User: What is the target, and where does the binder sit on it?

Reply: It is a 4Fe-4S Wbl-type domain-containing protein from Rhodococcus. The site spans helices, loops and short strands, with hydrophobic side chains lying among charged ones. All structures and binding outcomes here are computed predictions, not measurements.

User: The target sequence is: MSSVVPPPTVLACAIDPQSWDLDEGSYHAGLDARAECFRCLRLAECRRELSAMVDAGTPPRSMVWAGVAFSHRGRPLTSDAALRSYYRRVDGQRGSRRGSAA

The starting 87-residue minibinder is: LRERLKRIMERLKENIKFMLGAIVEYAKAKGIKIKLSKEDIRIYLENPPNKAEFKRYAKMMSESTFKLMLKQFKLDKKNLKIVKKLL

Modelled complex:
């Protein structure tokens, strides 16, 4: 019946996985998620896991992993323009009217 | 308590080594000049060569990712000093 719980070892990505998901998050949430990865004491471990995934041909998809954003096809988004463009596409697909008439 | 602080210290050291390697490789690939302290240079030179791994990771970074990593690298060095004082 002890109710005293030590502080949990809780990863920010476990608390708010939406921010690490490129299909559910926003550009600004993704920036924060990348920063949280660099704050995380498990960063070096996650980086090693990322290397293993890439070597196996099964990269992350539509997520931030070890501070790197990956598209739905598992390709790292290696420029800020690509990142912003990807998030704009996701916003449009989420039922936003693309109402700009030509 | 002390075991927890020692674990935090070792993980900070590991993260600092990784970030330093990635920062150096990104800067080299982009032709960016970065200022490194004497201690940073020593750490980079004394670590086992993971150059291929650091180079691969650096190629996956965007400019904003690099800026975030550089900022956190500086903070982690400050935090390491604090943790060392507590031990």
């Amino acid at each position: 019946m002890s109710s005293v719980v030590p502080p949990p070892t809780v990863l920010a990505c476990a608390i708010d996985p939406q921010s690490w998901d490129l299909d559910e998050g926003s550009y600004h949430a993704g920036l924060d998620a990348r920063a949280e990865c660099f704050r995380c004491l498990r960063l070096a471990e996650c980086r090693r896991e990322l290397s293993a995934m890439v070597d196996a041909g099964t990269p992350p998809r539509s997520m931030v992993w070890a501070g790197v954003a990956f598209s739905h096809r598992g390709r790292p988004l290696t420029s800020d323009a690509a990142l912003r463009s990807y998030y704009r596409r996701v916003d449009g697909q989420r039922g936003s009217r693309r109402g700009s008439a030509a | 308590l002390r075991e927890r602080l020692k674990r935090i210290m070792e993980r900070l050291k590991e993260n600092i080594k990784f970030m330093l390697g990635a920062i150096v490789e990104y800067a080299k690939a982009k032709g960016i000049k970065i200022k490194l302290s004497k201690e940073d240079i020593r750490i980079y030179l004394e670590n086992p060569p993971n150059k291929a791994e650091f180079k691969r990771y650096a190629k996956m970074m965007s400019e904003s990712t690099f800026k975030l990593m550089l900022k956190q690298f500086k903070l982690d060095k400050k935090n390491l000093k604090i943790v060392k004082k507590l031990l």

How do they meet?

Reply: Binder helix 1 lies along target L41 and L43, helix 3 reaches target R47, D55 and V68, and helix 4 covers target R34, F38 and D80. This design is our first baseline, meaning the best so far, on which each variant is built. Residues belong to the binder unless marked as the target's.

User: Is binding lower or higher after S62P/T65S?

Reply: Higher, as predicted, so this becomes the baseline. In the loop before helix 4, P62 trades serine's hydrogen bond to target D80 for packing, while staying against target T78 and S79. S65 keeps touching target F38 and adds a hydrogen bond to target R34. Proline may stiffen the loop, but neither mutation can be credited alone.

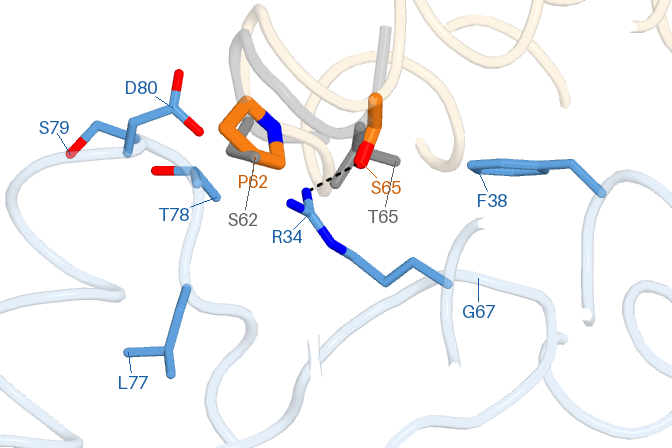
S62P/T65S near target R34, F38 and D80, with old side chains gray, new ones orange and target residues blue. Each close-up shows one of several predicted models, with close polar atoms joined by dashes; the description keeps to bonds found in a majority of the models.

User: Is R4I/R7I a gain or a loss for binding?

Reply: Seemingly neither; the prediction is a wash, and the baseline stays. These helix 1 positions make no lasting contact with the target as either arginine or isoleucine.

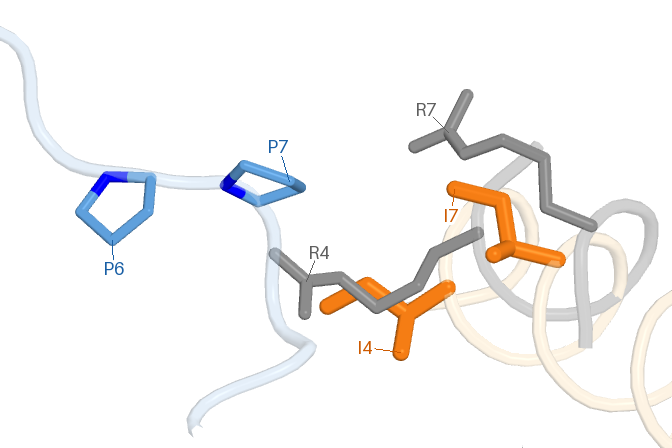
R4I/R7I with target P6 and P7.

User: Would M60H hurt the binder's grip?

Reply: Yes, predicted binding weakens greatly. M60, in helix 3, rests against target V68 and P76; histidine keeps the proline contact but exchanges the valine for target T78. A flexible, nonpolar chain probably suits this hydrophobic patch better than a polar ring.

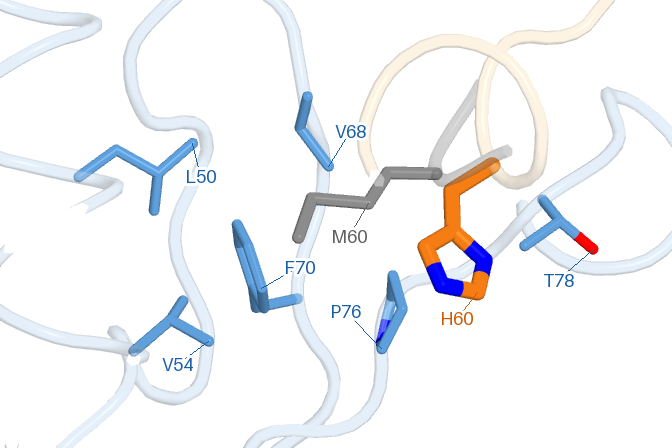
M60H among target V68, F70, P76 and T78.

User: Does A29G weaken or strengthen binding?

Reply: It strengthens predicted binding and joins the baseline. Neither alanine nor glycine at this helix 1 position holds a contact with the target, so the contacts leave the gain unexplained.

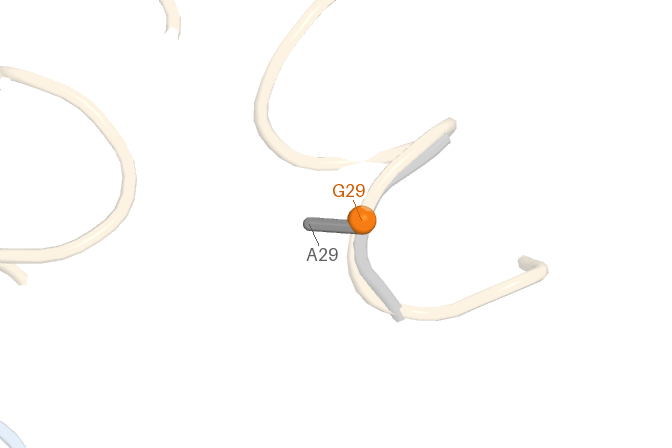
A29G, with no target residue close enough to draw.

User: How would you describe the impact of E53K/K59Q?

Reply: Strongly negative, by prediction. In helix 3, E53 forms a salt bridge with target R47, while K59 only grazes target T78. The variant cannot be placed reliably on the target. Lysine facing arginine plausibly turns attraction into repulsion, though the two mutations are not separated.

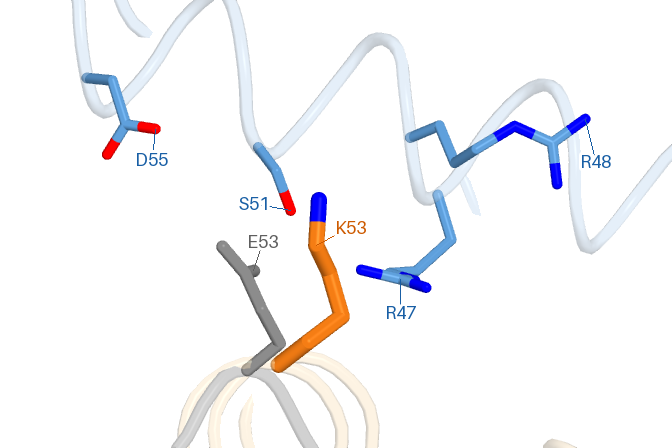
E53K overlaid on the baseline pose, near target R47, R48, S51 and D55.

User: Before I put P48K/K55A on the order sheet, does it hurt binding?

Reply: No, it is predicted to help, and both mutations enter the baseline. Loop position 48 and helix 3 position 55 have no steady target partner before or after. Elsewhere, I8 now meets target L41 and N15 meets target L43, suggesting an indirect effect.

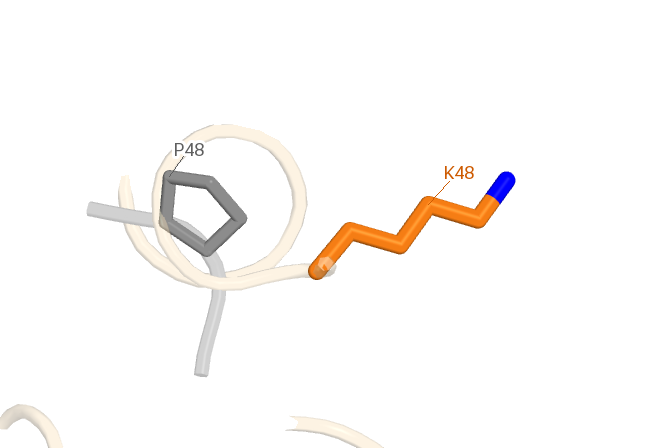
P48K, with no target residue within drawing range.

User: Is binding lower or higher after R11Y/R56N?

Reply: Lower in the model, so the baseline stands. In helix 1, Y11 keeps arginine's contact with target L41 and adds packing and a hydrogen bond to target R42. In helix 3, N56 gives up the salt bridge to target D55. That loss may outweigh what tyrosine adds.

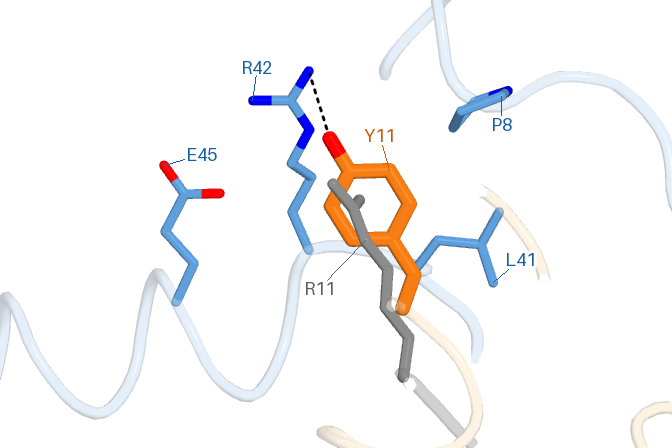
R11Y beside target L41, R42 and E45.

User: In your view, is E14D/N15E a gain or a loss?

Reply: A large predicted loss. In helix 1, N15 hydrogen-bonds to the backbone of target C40 and A44 and lies against target L43; glutamate retains only the bond to target A44. D14 also loses a faint touch on target A44 and R48. An amide can donate hydrogen bonds where a carboxylate cannot, which may explain part of the drop.

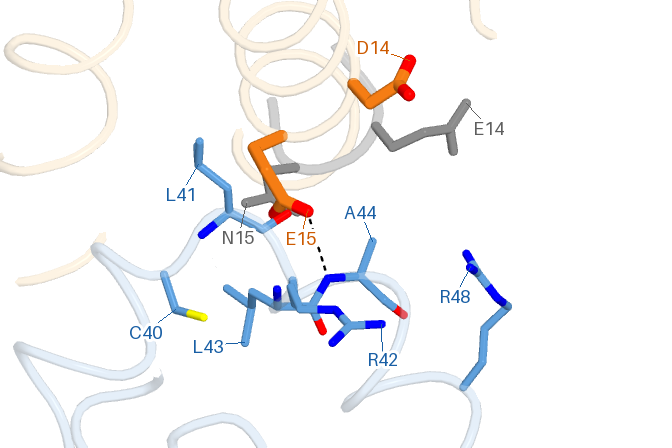
E14D/N15E with target C40, L43, A44 and R48.

User: Would Y57F/S64H hurt the grip on the target?

Reply: Yes, severely in the prediction, which finds no reliable bound arrangement. Y57, in helix 3, packs against target R47 and V68 and hydrogen-bonds to the backbone of target A66. S64, in helix 4, bonds to target R34 and D80. Both mutations remove a hydroxyl and histidine adds bulk, so either could be responsible.

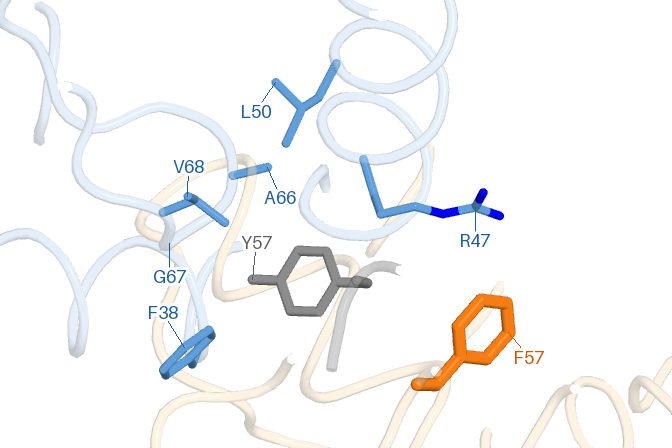
Y57F overlaid on the baseline pose, near target R47, A66 and V68.

User: Does Q72N weaken or strengthen binding?

Reply: It weakens modelled binding. Both amides at this helix 4 position touch target F38 and R39, although N15 loses target L43 in the variant. The shorter side chain may fit less snugly, but the local contacts do not settle it.

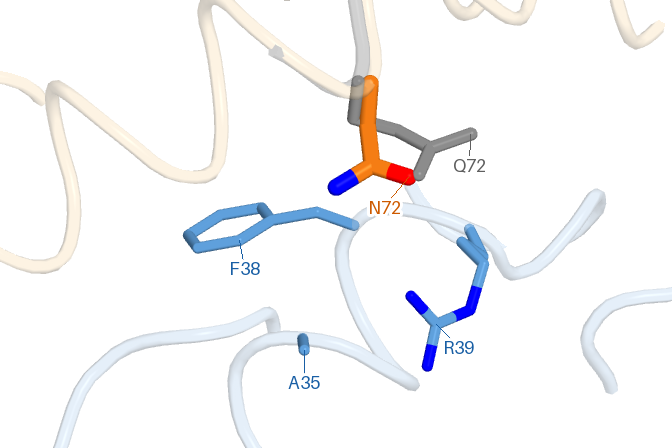
Q72N beside target A35, F38 and R39.

User: And what is the impact of Q72Y?

Reply: Very negative, according to the prediction. Tyrosine loses glutamine's contacts with target F38 and R39, and P62 comes away from target D80 and L83. With both a shorter amide and a bulky ring faring worse, glutamine's reach and flexibility seem to matter.

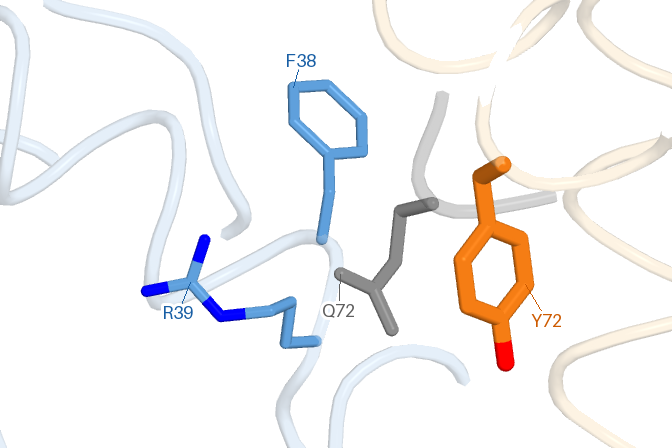
Q72Y with target F38 and R39.

User: Before I order E63L/D76E, does it hurt binding?

Reply: Yes, predicted binding suffers. In helix 4, L63 removes a negative charge near target D80 but hardly reaches that residue. E76 brushes target F38 and R39, where aspartate brushes only the former. Relieving repulsion ought to help, yet N15 loses target L43 and P62 loses target L83, perhaps offsetting any benefit.

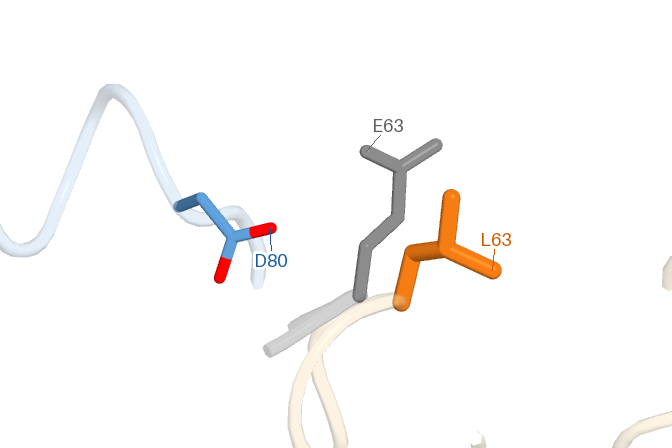
E63L beside target D80.

User: Is binding lower or higher after Y57L/M61H?

Reply: Much lower by prediction, with no dependable placement of the binder. Leucine lacks the ring that meets target R47 and V68 and the hydroxyl that can bond to target A66. Loop residue M61 only skims target T78. Both variants replacing Y57 fare badly, which points to tyrosine, though each carries a second mutation.

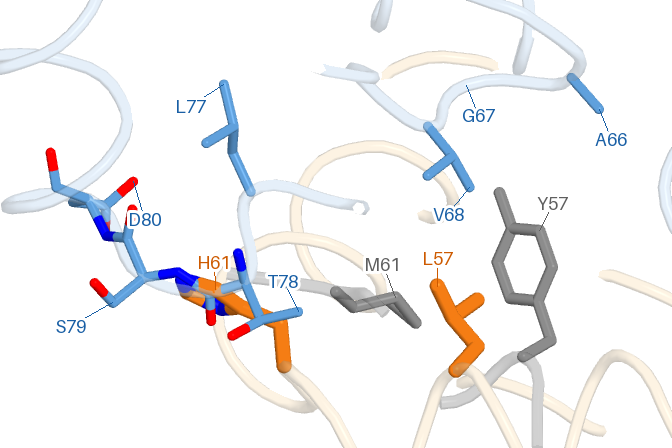
Y57L/M61H overlaid on the baseline pose, near target A66, V68 and T78.

User: Is P62T a gain or a loss?

Reply: Seemingly a heavy loss in computed binding. Proline nestles against target T78, S79, D80 and L83; threonine holds none of them. The binder shifts, and contacts from I8, N15 and E53 go too. Proline's ring may both supply packing and set the loop's shape.

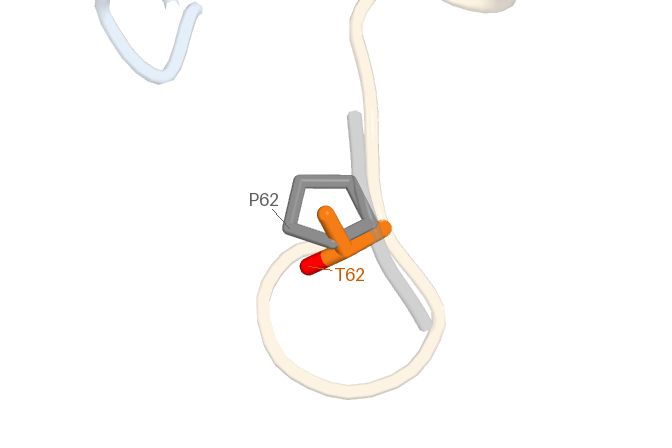
P62T with the baseline binder overlaid on the variant's pose and no target residue drawn.

User: Would P62S/S65T hurt the binder's hold?

Reply: Yes, restoring these starting residues sharply weakens predicted binding. S62 bonds to target R34 but, of proline's packing partners, keeps only target S79. T65, like serine, bonds to target R34 and touches target F38. Together with P62T, this suggests that losing proline is the main cost.

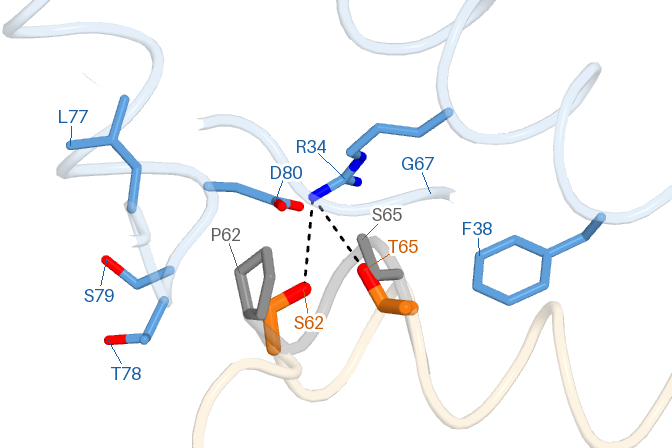
P62S/S65T near target R34, F38, S79 and D80.

User: Does E53L weaken or strengthen binding?

Reply: It weakens it greatly in the model. Glutamate's salt bridge to target R47 and hydrogen bond to target S51 give way to a backbone hydrogen bond with that arginine. This mutation isolates position 53 and, in line with the lysine variant, suggests that a carboxylate belongs there.

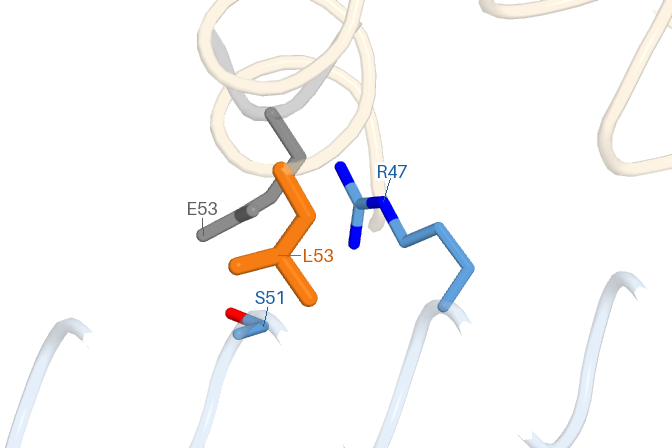
E53L beside target R47 and S51.

User: How would you describe the impact of I8K/F18N?

Reply: Most likely very negative, going by the prediction. In helix 1, I8 lies against target L41, and F18 against target L43 and R47. Neither polar replacement keeps a contact, the binder moves, and N15 and M19 leave target L43. These leucines probably need nonpolar partners, though each mutation's share is unknown.

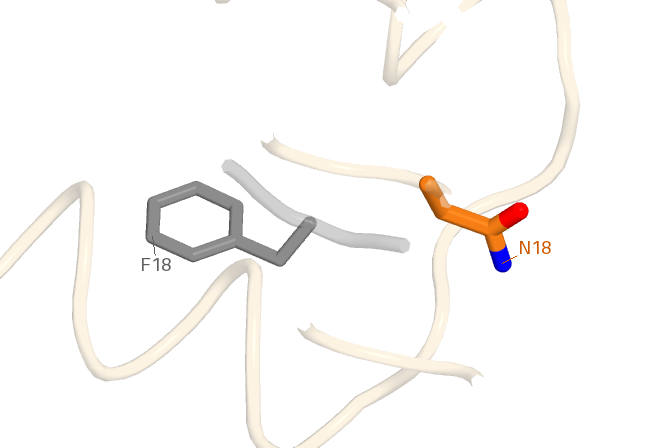
F18N with the baseline binder overlaid on the variant's pose and no target residue drawn.

User: Which design comes out best overall?

Reply: The one carrying A29G/P48K/K55A/S62P/T65S, which is predicted to bind far better than the start and has a confidently modelled interface.

Its sequence is: LRERLKRIMERLKENIKFMLGAIVEYAKGKGIKIKLSKEDIRIYLENKPNKAEFARYAKMMPESSFKLMLKQFKLDKKNLKIVKKLL

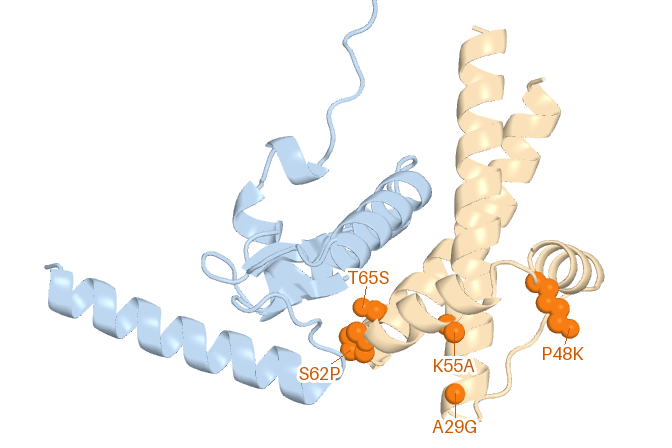
The final complex, with the target pale blue, the binder pale orange and side chains that differ from the start as orange spheres.

User: What does this target want from a binder?

Reply: The predictions favor nonpolar side chains, as at I8 and F18, over target L41 and L43, with an amide at N15 bonding to the neighboring target backbone. In helix 3, they favor acidic E53 opposite target R47, basic R56 opposite target D55, tyrosine's ring and hydroxyl at 57, and flexible, hydrophobic M60 against target V68 and P76. Beyond that, they favor P62 against the target stretch from T78 to L83, small hydroxyls at S64 and S65 near target R34, and Q72 reaching target F38 and R39.

Single mutations support E53, M60, P62 and Q72 most directly; the other interface preferences are inferred from pairs. Away from the interface, G29 and the K48/A55 pair are also favored, for unclear reasons. The predictions argue against removing salt bridges, putting polar groups on the hydrophobic patches, replacing the loop proline, or making position 72 shorter or bulkier.